# Designing a minibinder for 3-methyl-2-oxobutanoate hydroxymethyltransferase

Target sequence: MSQHKEIKRITTNTLQKMKDDGEKIAMLTAYDYSMATVLDDAGLDVLLVGDSASNVMAGHETTLPITLDQMIYHAQSVVRAAKRSLVLVDLPFGTYQGNSREALNSAIRIMKESGAHGLKLEGGAEIMESVNRILCAGIPVMGHLGLTPQSI

Starting binder: MSLYAGEIRVGDRSAPFPYFSDDDSLTFRYGNRVYVAKADSTLKFLNASGREVEVRLRRVRKN

Predicted structure:
Amino acid sequence: MSQHKEIKRITTNTLQKMKDDGEKIAMLTAYDYSMATVLDDAGLDVLLVGDSASNVMAGHETTLPITLDQMIYHAQSVVRAAKRSLVLVDLPFGTYQGNSREALNSAIRIMKESGAHGLKLEGGAEIMESVNRILCAGIPVMGHLGLTPQSI
Amino acid sequence: MSLYAGEIRVGDRSAPFPYFSDDDSLTFRYGNRVYVAKADSTLKFLNASGREVEVRLRRVRKN
Repeated sequence: MSQHKEIKRITTNTLQKMKDDGEKIAMLTAYDYSMATVLDDAGLDVLLVGDSASNVMAGHETTLPITLDQMIYHAQSVVRAAKRSLVLVDLPFGTYQGNSREALNSAIRIMKESGAHGLKLEGGAEIMESVNRILCAGIPVMGHLGLTPQSI
Repeated sequence: MSLYAGEIRVGDRSAPFPYFSDDDSLTFRYGNRVYVAKADSTLKFLNASGREVEVRLRRVRKN
């Protein structure tokens, strides 16, 4: 009997195994349903809903203007399209830099309202309190999965 | 780091994508096979569903 070809969704465990095995992880940004459908069909492992939507979708000169509501809108569209790819979402500027409780609340909103699989935050040691709170809530954060951003 | 203008096509649908990388390539993995799309070239391969994927990367400019 031939085995059915089922689409096996990428999970954080899948990505960790790929990293441990020295395999490259294919990641590209995605902002809407149509784009994400093509990228998912093409075999990308990770789709990042980037705060760069502020530039490439909204036409702003920086990433600063994009809001949490707007990021969730884009994330919802991408999650609906992703049959295999793991979807990560940027926390937008202003939601995680100053208060780790607010960072956690914003992270939870994204996860609950979009169905995304994990988050990305910009920064180094100065944001680690926020990252730790988010991780303690069971929300994966890029960089703490050991991902290499070869496609970024 | 270089900026690339990329296009991915799957069947009769396509999507553009910007791609920033220090490498001249984008790698796709299907099972045990690795496919590499190089700058200024076209890559074709079959995805997990057996559909043909075409990837084009065109270097735009270094920033």

All structures and binding effects here are computed predictions, not laboratory measurements.

## The second strand and the target helix

Problem: Binder Tyr19 rests against target Leu28 and Ser151, Phe20 grazes target Ser151 and Ile152, and Pro18 has no steady contact. What comes of isoleucine in place of Pro18, methionine in place of Tyr19 and glutamate in place of Phe20?

Solution: This candidate is predicted to boost binding greatly and becomes the current lead. Met19 keeps target Leu28, Ile18 brushes it, and Glu20 has no steady partner. These contacts do not explain the gain.

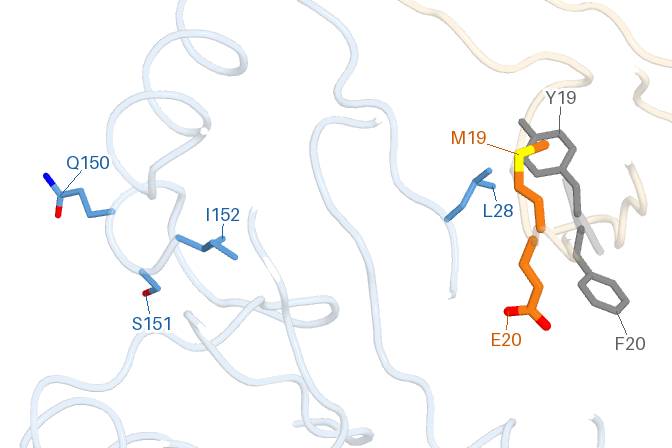
Methionine in place of Tyr19 and glutamate in place of Phe20 near target Leu28 and Ser151, with old side chains gray, new ones orange and target residues blue. Throughout, dashed lines are the polar contacts of just the one model drawn; the text goes by what most predictions agree on, which may be fewer bonds.

Problem: Binder Ser14 grazes target Val38, and Asn47 hydrogen-bonds to target Asp41, including its backbone. What about tryptophan in place of Ser14 and serine in place of Asn47?

Solution: The pair is predicted to be very harmful. Trp14 adds little contact and Ser47 loses the hydrogen bonds, probably because it is too short, although binder Arg13 gains a salt bridge to target Asp41.

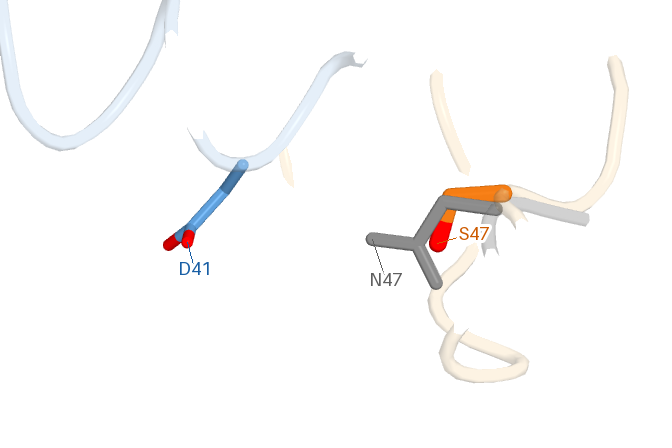
Serine in place of Asn47, beside target Asp41.

Problem: Binder Val10 sits against target Asp41 and Ala42, Phe45 skims the latter, and Ala37 has no steady contact. How do leucine in place of Val10, valine in place of Ala37 and tyrosine in place of Phe45 fare?

Solution: They are predicted to diminish binding sharply. Tyr45 hydrogen-bonds to the backbone of target Ala42, but Leu10 loses that residue, and binder Met19, Leu26 and Phe28 lose contacts too. Extra bulk may unsettle the fit.

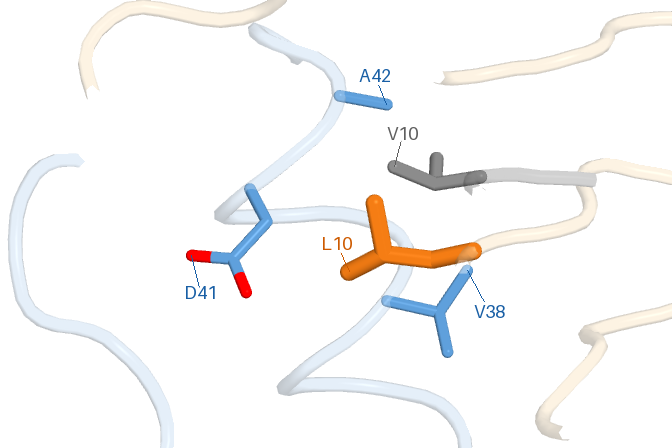
Leucine in place of Val10, near target Asp41 and Ala42.

Problem: Binder Ile8 touches target Leu39, and Arg29 salt-bridges target Glu23. What follows from valine in place of Ile8 and histidine in place of Arg29?

Solution: The mutations are predicted to be harmful. Val8 keeps its contact, while His29 trades the salt bridge for a hydrogen bond to target Lys24's backbone, possibly a poor exchange.

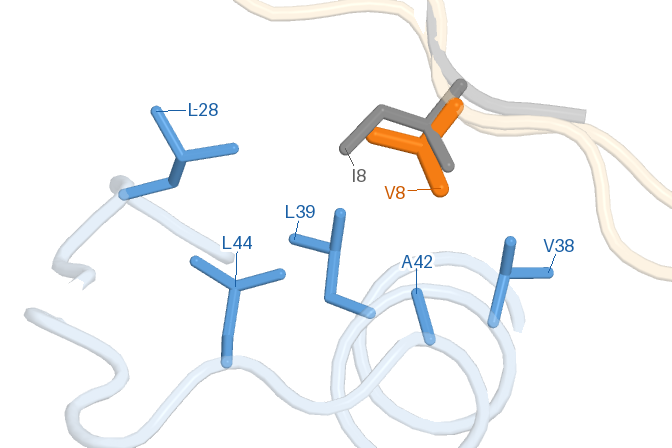
Valine in place of Ile8, near target Leu39.

## The Lys24 loop and helix face of the target

Problem: Binder Asp23 salt-bridges target Lys24, and Tyr30 hydrogen-bonds to target Ala42's backbone. What happens with glutamate in place of Asp23 and glutamine in place of Tyr30?

Solution: Predicted to be helpful, both mutations join the current lead. Glu23 keeps the bridge and also lies against the lysine, while Gln30 has no steady contact. Glutamate's longer reach may contribute.

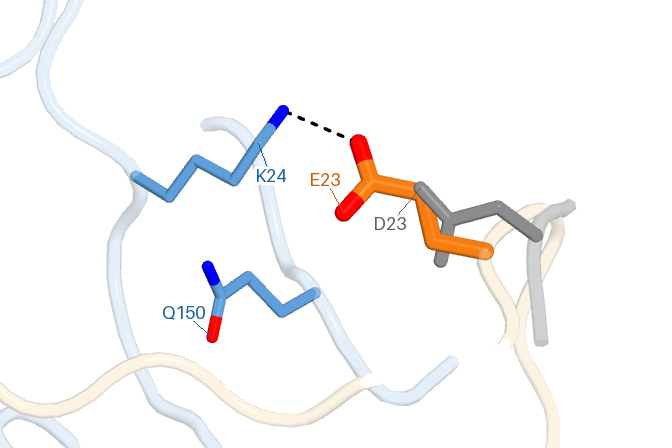
Glutamate in place of Asp23, beside target Lys24.

Problem: Binder Ile8 meets target Leu39, Thr27 meets target Lys24, and Met1 has no steady partner. What about leucine in place of Met1 and methionine in place of both Ile8 and Thr27?

Solution: This set is predicted to diminish binding. Met8 spreads across target Val38, Leu39, Ala42 and Leu44, and Met27 retains the lysine, so the contacts leave the loss unexplained.

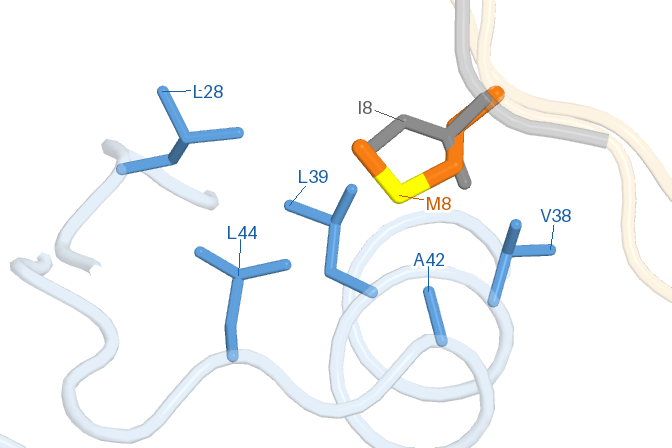
Methionine in place of Ile8, near target Val38, Leu39, Ala42 and Leu44.

Problem: Binder Val10 and Val53 both touch target Ala42, and Val10 also meets target Asp41. How do methionine in place of Val10 and tyrosine in place of Val53 fare?

Solution: They are predicted to be very harmful, and no reliable binding arrangement emerges. Two larger side chains may crowd the helix.

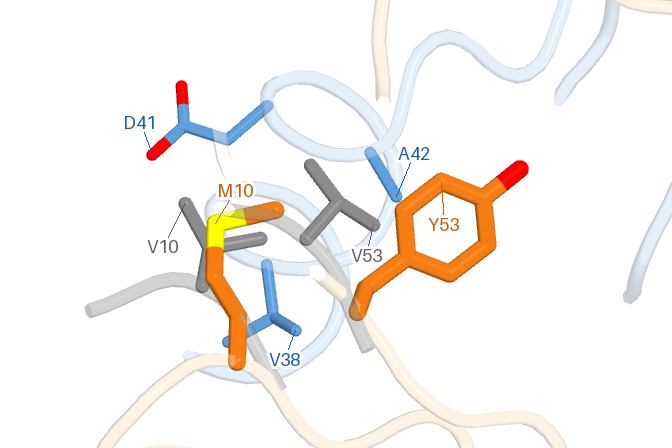
Methionine in place of Val10 and tyrosine in place of Val53, near target Asp41 and Ala42.

Problem: Binder Val10 lies against target Asp41 and Ala42, while Arg29 pairs with target Glu23. What comes of glutamate in place of Val10 and histidine in place of Arg29?

Solution: The candidate is predicted to diminish binding. The binder shifts, and His29 hydrogen-bonds to target Gly43 and Asp45. Glu10 sits near target Asp41, so repulsion may compound the lost salt bridge.

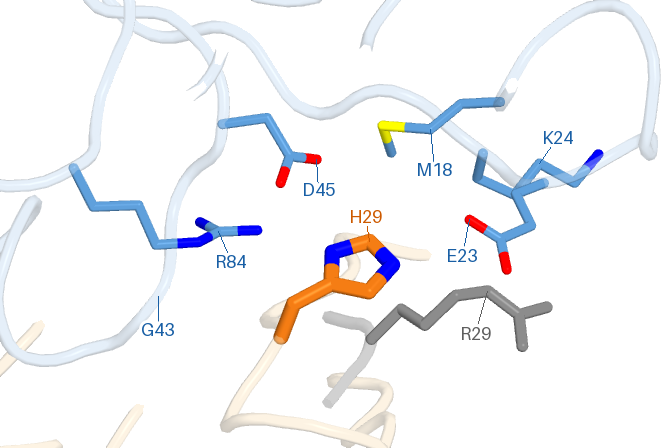
Histidine in place of Arg29, near target Glu23, Gly43 and Asp45.

## The nonpolar patch and its rim

Problem: Binder Met19 touches target Leu28, and Glu20 has no steady contact. What happens with tyrosine in place of Met19 and phenylalanine in place of Glu20?

Solution: Restoring these starting residues is predicted to be very harmful. Tyr19 still meets target Leu28, and Phe20 skims target Gln150. Ile18 remains, so it seems insufficient by itself to deliver the earlier gain.

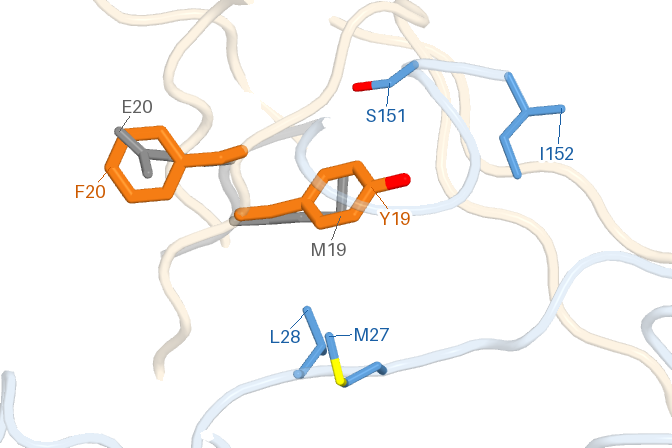
Tyrosine in place of Met19 and phenylalanine in place of Glu20, near target Leu28 and Ile152.

Problem: Binder Ile8 meets target Leu39, Arg29 salt-bridges target Glu23, and Met1 lacks a steady partner. What about valine in place of Met1, threonine in place of Ile8 and proline in place of Arg29?

Solution: Together they are predicted to diminish binding greatly, leaving the binder's placement uncertain. Proline removes a charge and may distort the strand, while threonine brings polarity to a greasy contact.

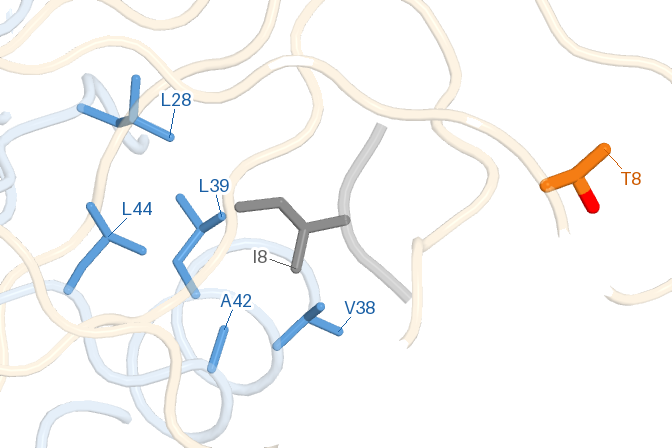
Threonine in place of Ile8, overlaid on the current lead's pose near target Leu39.

Problem: Binder Phe17 rests on target Leu28, and Phe28 covers target Ala42, Gly43 and Leu44. How do methionine in place of Phe17 and asparagine in place of Phe28 fare?

Solution: The pair is predicted to be very harmful and yields no dependable complex. Small, polar asparagine probably suits this patch poorly, though either mutation could be responsible.

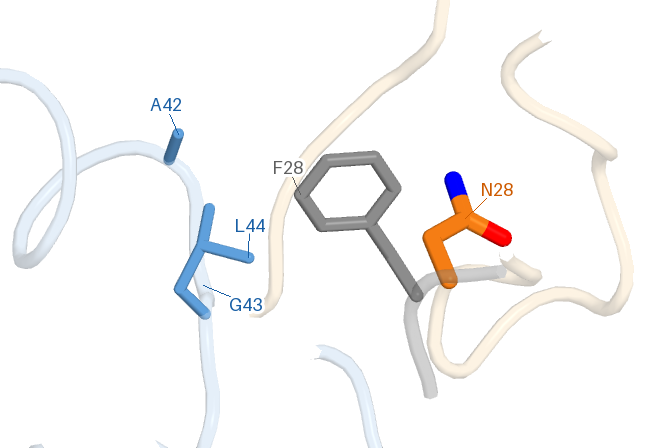
Asparagine in place of Phe28, near target Ala42, Gly43 and Leu44.

Problem: Binder Ala48 and Arg51 have no steady contacts in the current lead. What follows from leucine in place of Ala48 and glutamate in place of Arg51?

Solution: This candidate is predicted to boost binding and becomes the current lead. Leu48 finds no steady partner, and Glu51 approaches the like-charged target Asp41. The benefit may be indirect: although some contacts disappear, binder Ile8 and Val10 gain target Val38, and Arg13 hydrogen-bonds to target Thr37.

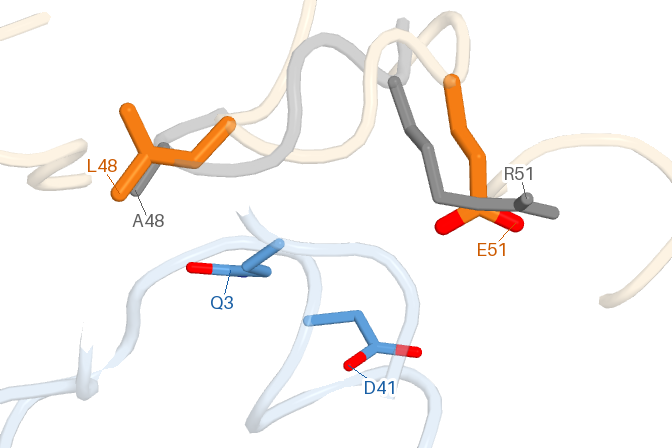
Glutamate in place of Arg51 and leucine in place of Ala48, with target Gln3 and Asp41.

Problem: Binder Ile8 touches target Val38, Glu20 grazes target Ser151 and Ile152, and Phe28 covers target Ala42 and Leu44. What about valine in place of Ile8, asparagine in place of Glu20 and arginine in place of Phe28?

Solution: These mutations are predicted to diminish binding severely, and the binder cannot be placed reliably. Putting a charge on the nonpolar patch is a plausible cause.

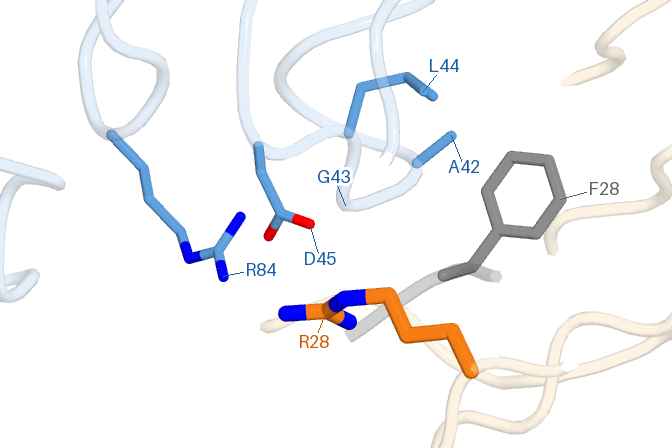
Arginine in place of Phe28, overlaid on the current lead's pose near target Ala42 and Leu44.

Problem: Binder Glu23 pairs with target Lys24, and Phe28 rests on target Ala42 and Leu44. What comes of aspartate in place of Glu23 and leucine in place of Phe28?

Solution: The change is predicted to be harmless, but the current lead stays. Asp23 keeps the salt bridge, and binder Leu28 covers target Ala42, Gly43 and Leu44, suggesting that a ring is optional here.

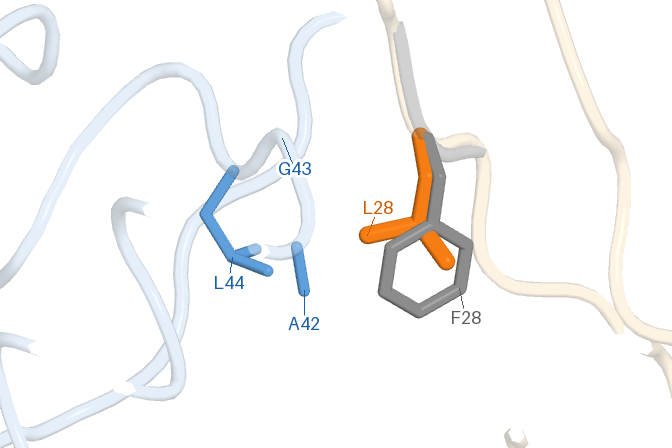
Leucine in place of Phe28, near target Ala42, Gly43 and Leu44.

## The target's charged loops and neighboring strand

Problem: Binder Met19 touches target Leu28, Ser21 skims target Ser151, and Glu23 salt-bridges target Lys24. How does phenylalanine in place of both Met19 and Glu23 fare, with histidine in place of Ser21?

Solution: Predicted binding hardly changes, and the candidate is not adopted. His21 has no steady contact, but both rings keep their predecessors' partners. Packing may offset the lost salt bridge.

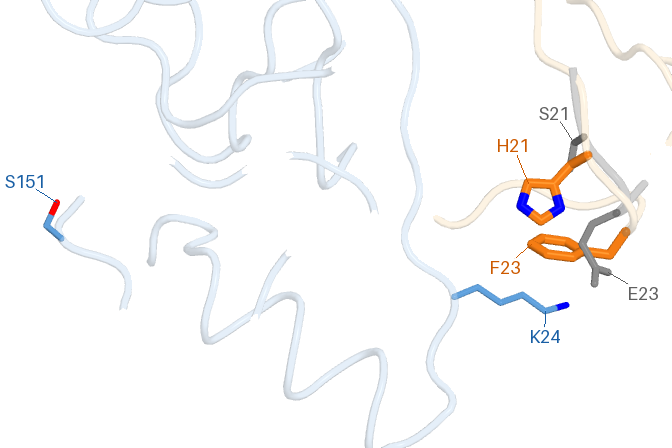
Phenylalanine in place of Glu23 and histidine in place of Ser21, near target Lys24 and Ser151.

Problem: Binder Ser21 grazes target Ser151. Arg29 touches target Met18, salt-bridges target Glu23 and Asp45, and hydrogen-bonds to the target backbone at Lys24 and Gly43. What about asparagine in place of Ser21 and tyrosine in place of Arg29?

Solution: The pair is predicted to be harmful. Asn21 has no steady partner. Tyr29 still reaches target Met18, Glu23 and Lys24 but cannot form salt bridges, a likely cost.

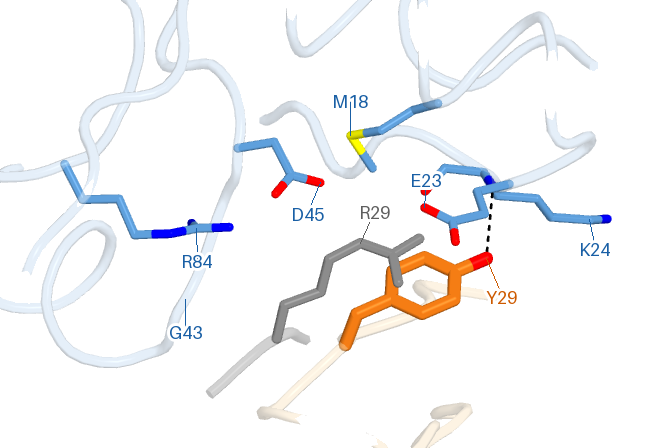
Tyrosine in place of Arg29, near target Met18, Glu23 and Asp45.

Problem: Binder Met19 meets target Leu28, and Glu23 pairs with target Lys24. What happens with valine in place of Met19 and histidine in place of Glu23?

Solution: Predicted to be harmless, these mutations leave the current lead standing. Val19 touches target Leu28 and Ile152, while His23 hydrogen-bonds to target Lys24 and meets target Ser151, apparently an even trade.

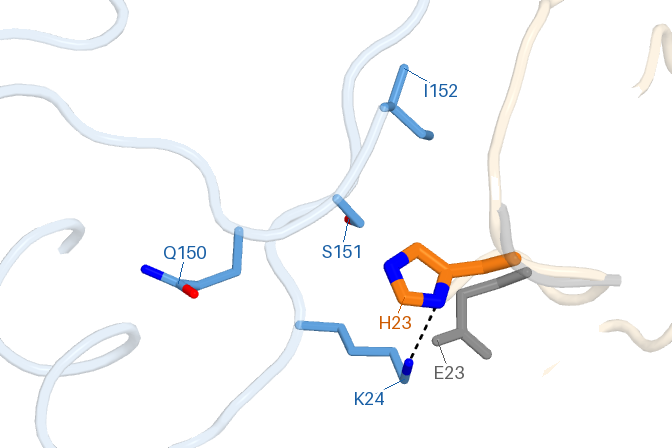
Histidine in place of Glu23, near target Lys24 and Ser151.

Problem: Binder Phe17 and Leu26 share target Leu28, Leu26 also touches target Ala26, and Asn47 hydrogen-bonds to target Asp41's backbone. What follows from valine in place of Phe17, tyrosine in place of Leu26 and lysine in place of Asn47?

Solution: The combination is predicted to diminish binding greatly, with no trustworthy docking geometry. It may disrupt both the nonpolar fit and the hydrogen bond.

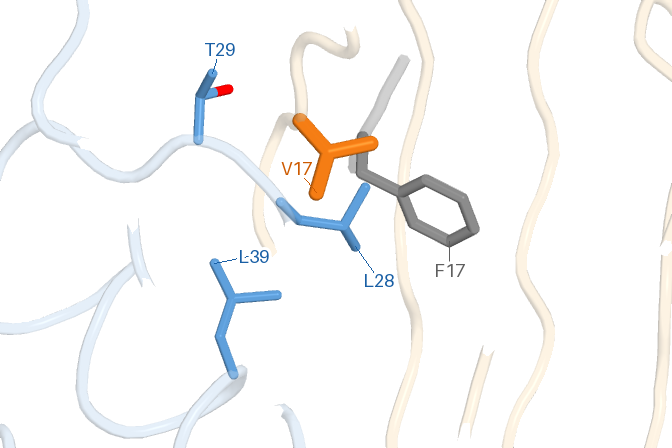
Valine in place of Phe17, near target Leu28 and Leu39.

## The whole interface

The best design carries Ile18, Met19, Glu20, Glu23, Gln30, Leu48 and Glu51. Its interface is confidently modelled, and it is predicted to bind far better than the starting binder.

Final sequence: MSLYAGEIRVGDRSAPFIMESDEDSLTFRQGNRVYVAKADSTLKFLNLSGEEVEVRLRRVRKN

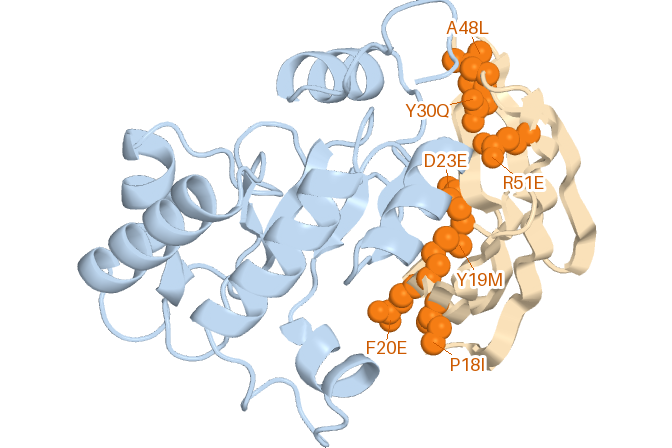
The final complex, with the target pale blue, the binder pale orange and mutated side chains as orange spheres.

Every candidate combines mutations, so preferences at single positions are inferences. The predictions favor a nonpolar center: binder Ile8, Val10, Ala15 and Val53 against the target helix, Phe17 and Leu26 against target Leu28, and phenylalanine or leucine at binder position 28 over target Ala42 and Leu44. Around it, they favor binder Arg29 between target Glu23 and Asp45, with binder Arg13, Gln30 and Asn47 making polar contacts to target Asp41.

Binder position 19 accepts methionine, phenylalanine or valine, and position 23 accepts varied side chains that reach target Lys24. The predictions argue against pairing Tyr19 with Phe20 in the binder, adding bulk or negative charge at position 10, making position 28 polar or charged, and replacing Ile8, Phe17, Arg29 or Asn47.